Antibody Fv design against cell division protein ZapA

The target is the bacterial cell division protein ZapA: MNDHEQNLVRVTIYGHEYTVRAVADPDYINEVAAYVDERMRETELNLDGPQSPTRISILAAMSITDELFTEKRKRSSSLEQIEDRAVALSNLVDEVLESSFKD

The starting Fv, numbered sequentially along each chain, is: VH: QVQLVESGGGVVQPGGSLRLSCAASGFTLSKYSMHWVRQVPGKGLEWVAIIFGIRGSQYYADSVQGRFTISRDNSKKTLFLRMNSLRAEDTAVYYCAKASPKYYEYDYWGQGTLVTVSS VL: DIQMTQSPSTLSASVGDRVTITCRASQGVGKALAWYQQKPGKAPKLLIYKASTLDSGVPSRFSGSGSGTEFTLTITSLQPEDFATYYCQQTLYRFTFGQGTKVEIK

Backbone model:
């Protein structure tokens, strides 16, 4: 029996309604849709004159992807700082004990 | 119950500044886009500014770009409009409005505050 | 910007009349269209959103229709409290209003 129950979620993005089939929580799907909706409206507000919905969608996707890559870089930088402190402490312990393998 | 109450209107000379406040109650201010709309007495409605709920980004009508600043203090449940370099054509009743999600209709309005810019 | 043009600018009618107000957008707005009623000295009040959905508490004599660029507000039996100015608004971006339609007693 391969019948899998999924949620059908009605979302509204940039004045259009879509039905999304997903196993994820409907509240989460609506949160994602609201985020995309706002970014598309912001994107058009930053431009002179109206743009095609396709162009707005692409520009919004690029903007969201840029935000994603920026957040990934920030997270990696924070982890790198934590790792550097851990390595420094490990090296100090190794110096005291006279023996250590590489971390 | 949702309420919006504007304050801070008054008479000001051209080139002057004013800050309008909108006290919001009955909803979480940061969950919705909030707008300022103005109306010259006896005339139609003009959208002025938006602050978006999720990211808090701000956008303005061309007529006020660079002179007005929309902002909010979520802990005090207050929306603001800082108006600088005021001109005679800025004379209007100013409304704050709450937009619903999805279709951004203004389901609640304040009663408005009058700004008069007189030379 | 998306220009919103209402027709007519002023409308004279009697109690019991059927009233039709039209709103045209300079480009498609889907169903992102709201209608408001405003009486003198008062803030606007939401009547209809999503082109055709009545706001809670709005009498059923009000109805909205249309999508894209052409929209209509209809009052099927005008009442004394319906003499007011009516505005359409596109709510896609920049949120522009029509110039308004004043409904006056004949």

All structures and shifts in binding described here are computed, and none has been checked by experiment.

The first trial is VH I54->V / VL Y93->R. VH I54 lies against target A34, Y35 and E38, and VL Y93 against target E44 and L45. The pair is predicted to be neutral, so the starting design remains the parent sequence. Valine keeps the backbone hydrogen bond to E38 but no longer reaches A34, while arginine trades the L45 contact for a salt bridge with E44. The new charge pair may simply offset the lost packing.

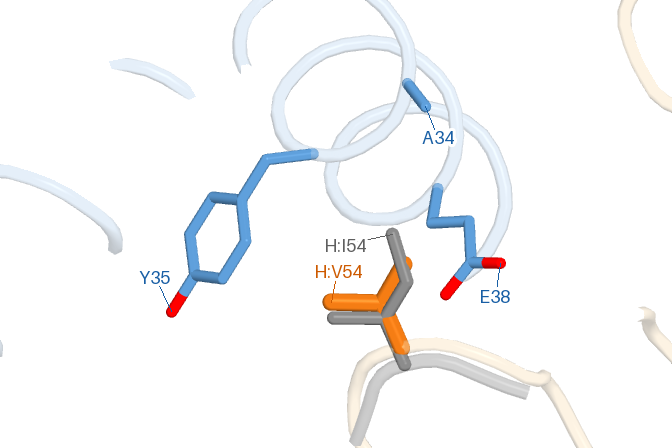
VH I54->V beside target A34, Y35 and E38, with the old side chain gray, the new one orange and target residues blue. Here and below, any dashes link polar atoms that lie close in one sampled model; the text follows the consensus of the predictions, so the two can differ.

Trial 2 makes VH Y103->W / VL Y93->N. VH Y103 rests on target T12, G15 and E17, hydrogen bonding to E17, and VL Y93 covers target E44 and L45. The modelled interface improves, and both changes enter the parent sequence. Tryptophan covers the same residues without the hydrogen bond, while asparagine retains the packing and adds a hydrogen bond to E44. Either the broader ring or the new polar contact could be responsible.

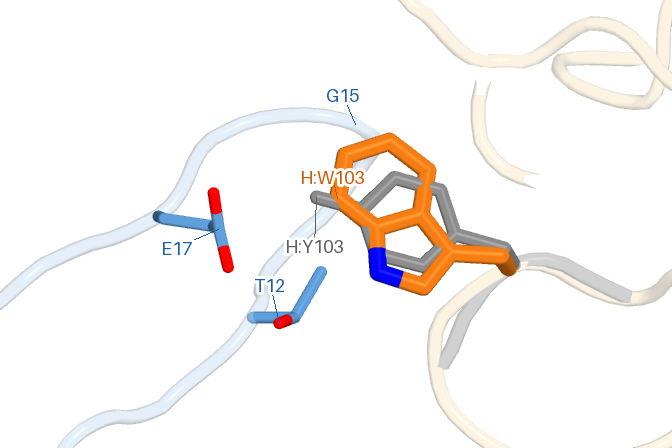
VH Y103->W with target T12, G15 and E17.

Next comes VH R55->A / VL L92->W. VH R55 touches target Y35, R39 and E42, forming a salt bridge with E42 while close to the like charge of R39. VL L92 leans on target Y14. The combination is computed to be unfavorable and is dropped. Tryptophan extends its packing to target G15 and R41, but alanine retains only a backbone bond to target E38, and VL R94 loses a hydrogen bond to the target L45 backbone. VH R55 may be worth more than its repulsion costs, though the tryptophan could also be at fault.

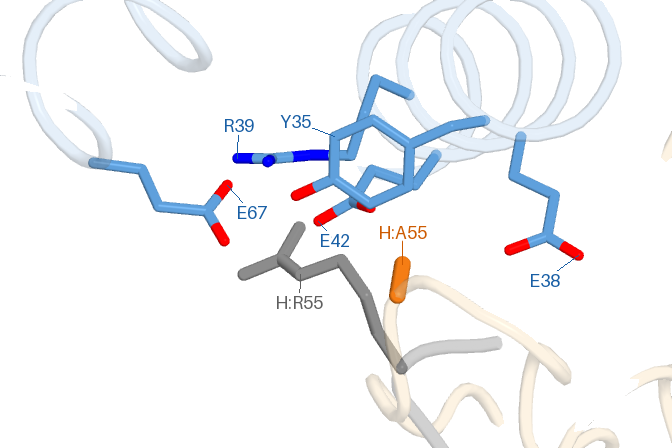
VH R55->A with target Y35, E38, R39 and E42.

In trial 4, VH I50->M / VH Y104->I, the original isoleucine has no steady target contact, while the tyrosine hydrogen bonds to target D37 and lies against target R41. The variant is far inferior by the score. It cannot be placed reliably on ZapA, so no contacts explain the loss. Removing the tyrosine is one plausible cause, and disturbing the Fv's own packing is another.

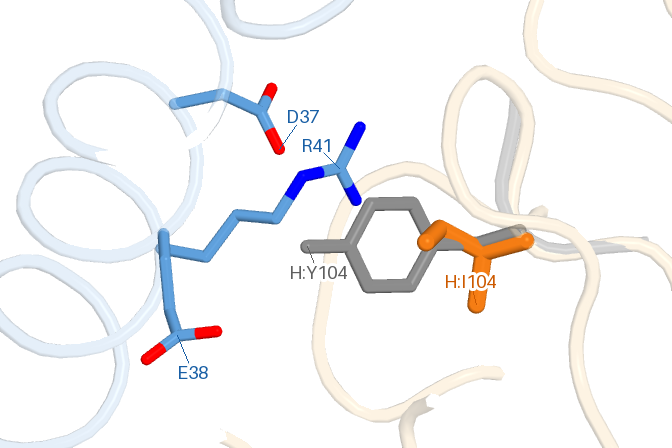
VH Y104->I, overlaid on the parent pose, with target D37, E38 and R41.

Trial 5 is the single change VH F52->W, at a CDR-H2 ring that sits on the target helix across E38, R41, E42 and L45. It is predicted to be beneficial and is carried forward. Tryptophan has the same neighbors, so no new partner accounts for the gain. The larger ring probably covers the leucine and the aliphatic stems of the charged residues more fully.

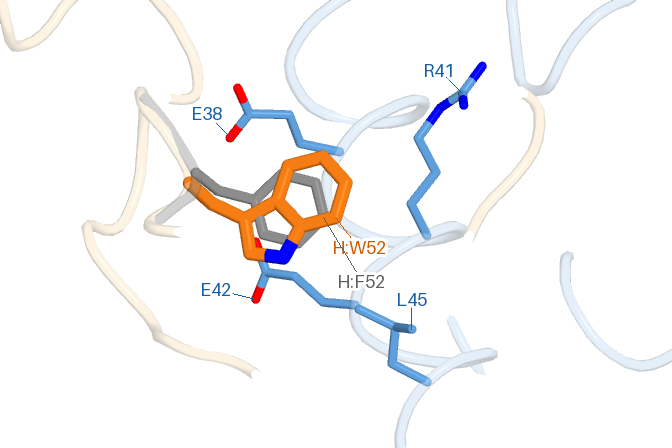
VH F52->W with target E38, R41, E42 and L45.

Trial 6, VH W52->F / VH G53->H, returns phenylalanine to that patch and replaces a glycine whose backbone bonds to target E38. The result is about level by the score, and the parent sequence keeps VH W52 and G53. Both positions hold their contacts. Elsewhere, VH R55 gains a backbone bond to E38 and VL R94 loses its salt bridge with target E44. Histidine may compensate for the smaller ring, but its own contacts do not show how.

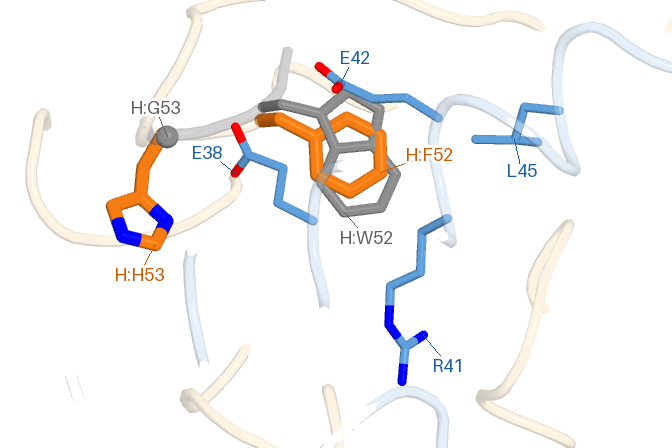
VH W52->F / VH G53->H with target E38, R41, E42 and L45.

VH I54->T / VH Y59->D follows. Here VH I54 contacts target Y35 and E38, and VH Y59 contacts target L45. The modelled interface deteriorates sharply. Threonine adds a hydrogen bond to E38 and aspartate still reaches L45, but VH W52 loses L45 and the salt bridge from VL R94 to target E44 disappears. A carboxylate likely suits this acidic helix poorly, although reduced hydrophobicity at VH 54 may contribute.

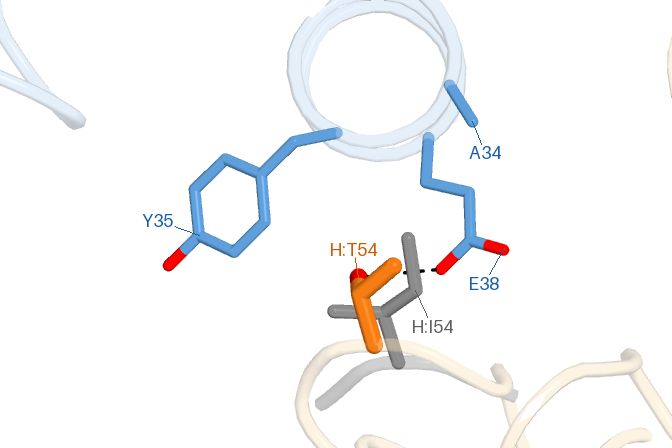
VH I54->T with target A34, Y35 and E38.

Trial 8 tests VL N93->K alone. The asparagine hydrogen bonds to target E44 and the backbone of target R41, and lies against R41 and L45. The change is predicted to be deleterious. Lysine touches E44 and L45 but makes neither bond, VL R94 loses its hold on those two residues, and VH G53 loses its bond to target E38. A short amide seems to fit here better than a long cation, which may compete with the adjacent arginine.

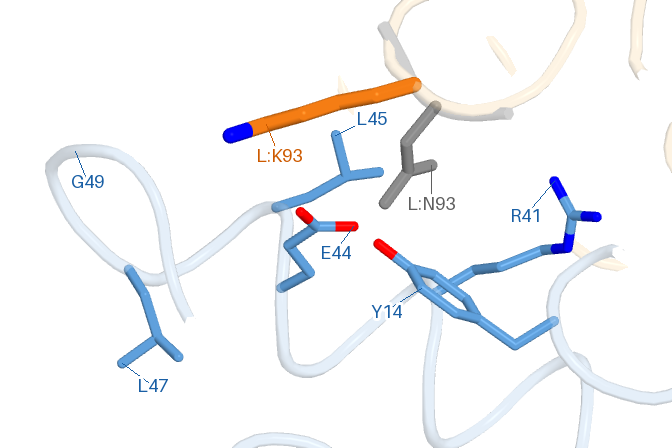
VL N93->K with target Y14, R41, E44 and L45.

Trial 9 is VL Q27->L / VL R94->N. The glutamine only grazes target P50, whereas the arginine pairs with target E44 and rests on target L45. This is computed to be strongly unfavorable. Leucine settles against P50, but the new asparagine has no salt bridge and scarcely reaches L45, and VL N93 loses its contacts with target R41 and L45. The missing arginine is the likelier cause, though this pair cannot establish it.

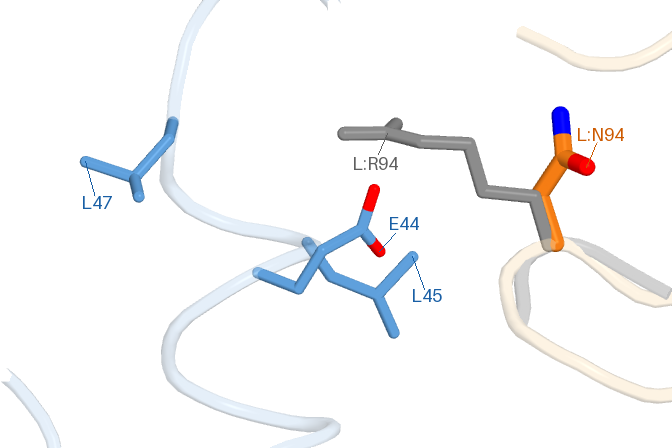
VL R94->N with target E44, L45 and L47.

Trial 10 combines VH I54->F / VL G30->Y. The isoleucine sits on target Y35 and E38, and the CDR-L1 glycine makes no consistent target contact. The variant is superior by the score and becomes the parent sequence. Phenylalanine keeps the backbone bond to E38 and extends along the helix to target E31 and A34, while tyrosine reaches target G15 and H16. Both rings plausibly bury more surface without displacing existing contacts, and their contributions cannot be separated.

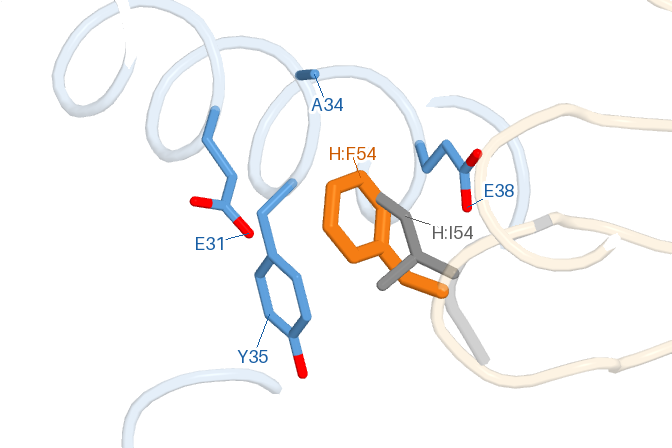
VH I54->F with target E31, A34, Y35 and E38.

In trial 11 the changes are VH Y104->F / VL T91->Y. VH Y104 lies against target D37 and R41 and hydrogen bonds to D37, while the VL T91 backbone bonds to R41. The pair is predicted to be strongly deleterious. No dependable pose emerges, leaving only a chemical guess: phenylalanine lacks the hydroxyl for D37, and a bulky ring at VL 91 may crowd R41.

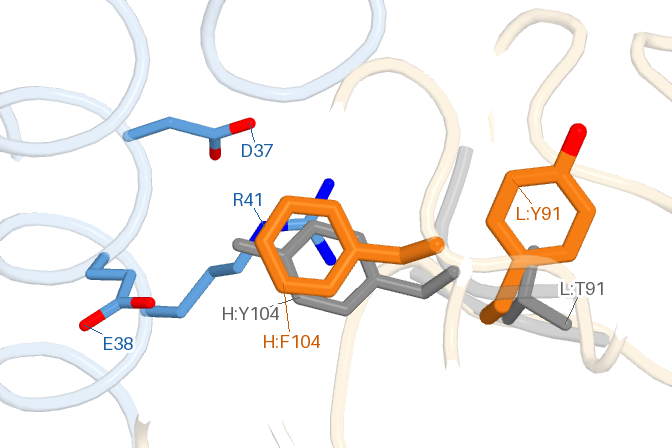
VH Y104->F / VL T91->Y with target D37, E38 and R41.

Trial 12, VL R94->M, changes only the arginine that engages target E44 and L45. The modelled interface deteriorates markedly. Methionine preserves the L45 contact but cannot form the salt bridge, and VL N93 no longer packs against target R41. New contacts from VH R55 to target E67 and VH Y59 to target E42 do not compensate. Since a long nonpolar chain is insufficient, the arginine's charged head probably matters.

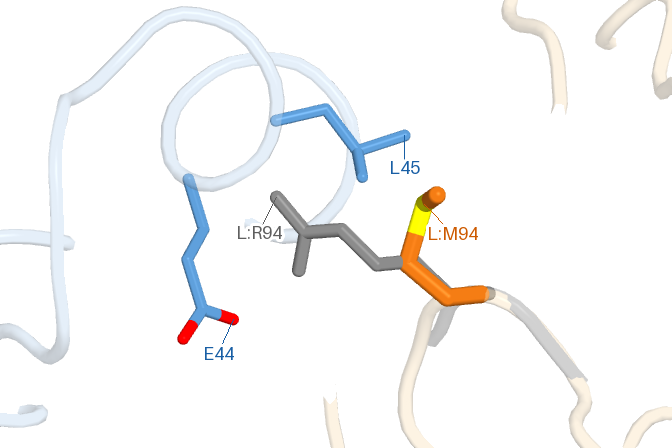
VL R94->M with target E44 and L45.

Trial 13 is VH Y104->R / VL L92->Y, replacing the tyrosine on target D37 and R41 and the leucine on target Y14. By the score it is far inferior to the parent sequence. Arginine forms a salt bridge with D37 but brings positive charge close to R41. The new tyrosine reaches target G15 as VL Y30 loses it, and VL N93 lets go of R41. Repulsion, crowding between the light chain loops, or both could outweigh the salt bridge.

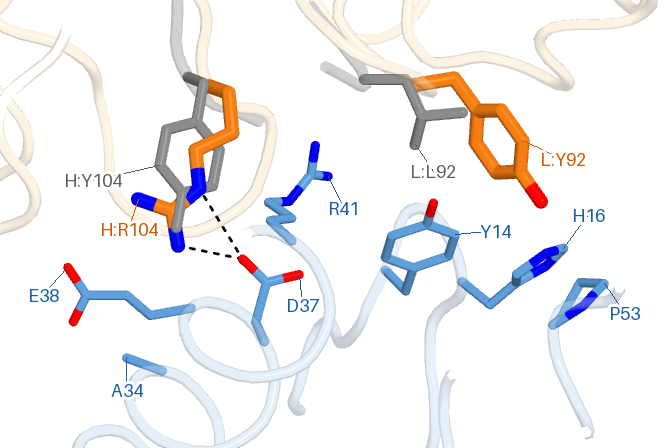
VH Y104->R / VL L92->Y with target Y14, H16, D37 and R41.

Next is VH Y59->W / VH W103->H. VH Y59 touches target L45, and VH W103 spans target T12, G15 and E17. The outcome is computed to be highly unfavorable. The complex is too uncertain for its contacts to be read. Histidine may cover too little of the strand surface, or tryptophan may be too large beside L45.

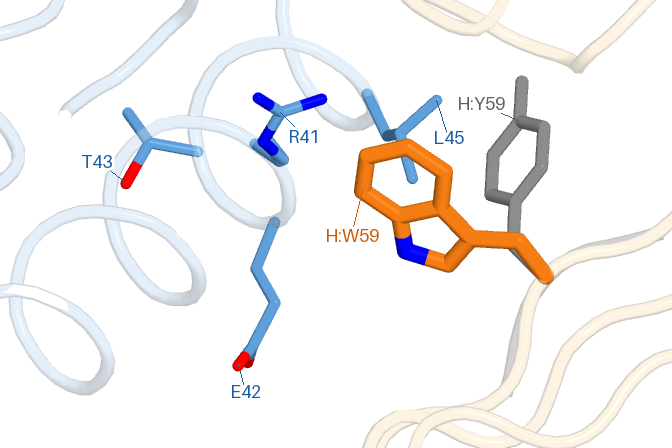
VH Y59->W, overlaid on the parent pose, with target R41, E42, T43 and L45.

Trial 15 makes VH K102->Q, at a CDR-H3 lysine that lies against target T12. This change is predicted to be deleterious. Glutamine keeps T12 and gains a backbone bond to target R41, but VL Y30 shifts from target G15 to Y14, VL N93 loses packing on R41, and VL R94 loses its salt bridge. The cost may be indirect, or may reflect less positive charge facing an acidic target.

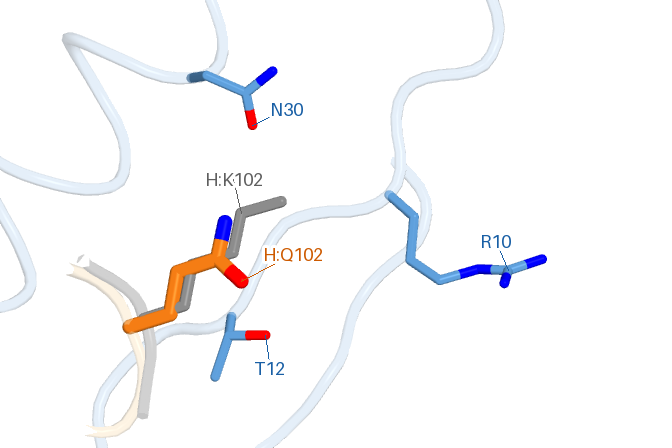
VH K102->Q with target R10, T12 and N30.

Trial 16, VH K102->H / VL R94->T, replaces the same lysine on target T12 and the arginine on target E44 and L45. The modelled interface deteriorates greatly, and the parent sequence stands. Histidine adds hydrogen bonds to the T12 backbone and target R41 and reaches target A34. Threonine, however, loses E44 and only brushes L45, while VH W103 slips off target E17. Given the methionine result, losing VL R94 could explain much of this.

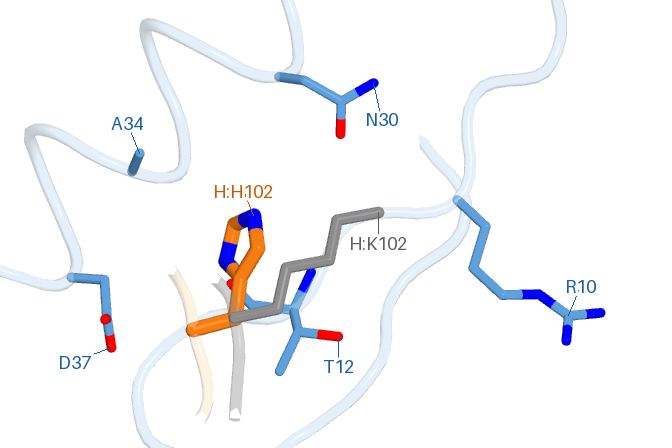
VH K102->H with target R10, T12, N30, A34 and D37.

The best design overall comes from trial 10 and is far superior to the start by the score. It carries VH F52->W / VH I54->F / VH Y103->W / VL G30->Y / VL Y93->N, and its sequence is: VH: QVQLVESGGGVVQPGGSLRLSCAASGFTLSKYSMHWVRQVPGKGLEWVAIIWGFRGSQYYADSVQGRFTISRDNSKKTLFLRMNSLRAEDTAVYYCAKASPKWYEYDYWGQGTLVTVSS VL: DIQMTQSPSTLSASVGDRVTITCRASQGVYKALAWYQQKPGKAPKLLIYKASTLDSGVPSRFSGSGSGTEFTLTITSLQPEDFATYYCQQTLNRFTFGQGTKVEIK

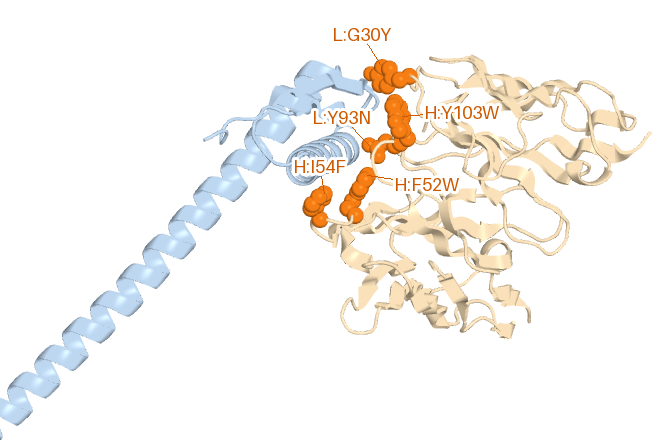
The whole final complex, with ZapA pale blue, the Fv pale orange and side chains that differ from the start as orange spheres.

Against ZapA, the predictions favor broad aromatic packing around a polar center at target R41. Tryptophan at VH 52, on the helix from target E38 to L45, is the one gain shown in isolation. Phenylalanine at VH 54 further along the helix, tryptophan at VH 103 over target T12, G15 and E17, and tyrosine at VL 30 beside target G15 and H16 are each supported only as half of a pair.

Among the polar positions, single changes favor arginine at VL 94 for target E44 and L45, asparagine over lysine at VL 93 for target R41 and E44, and lysine over glutamine at VH 102. Paired changes suggest, less firmly, keeping VH Y104 on target D37, VH R55 on target E42 and VH Y59 on target L45, and avoiding large rings at VL 91 and 92, whose backbones bond to target R41. Above all, the predictions disfavor trading away the network around target R41 and E44 for extra contacts elsewhere.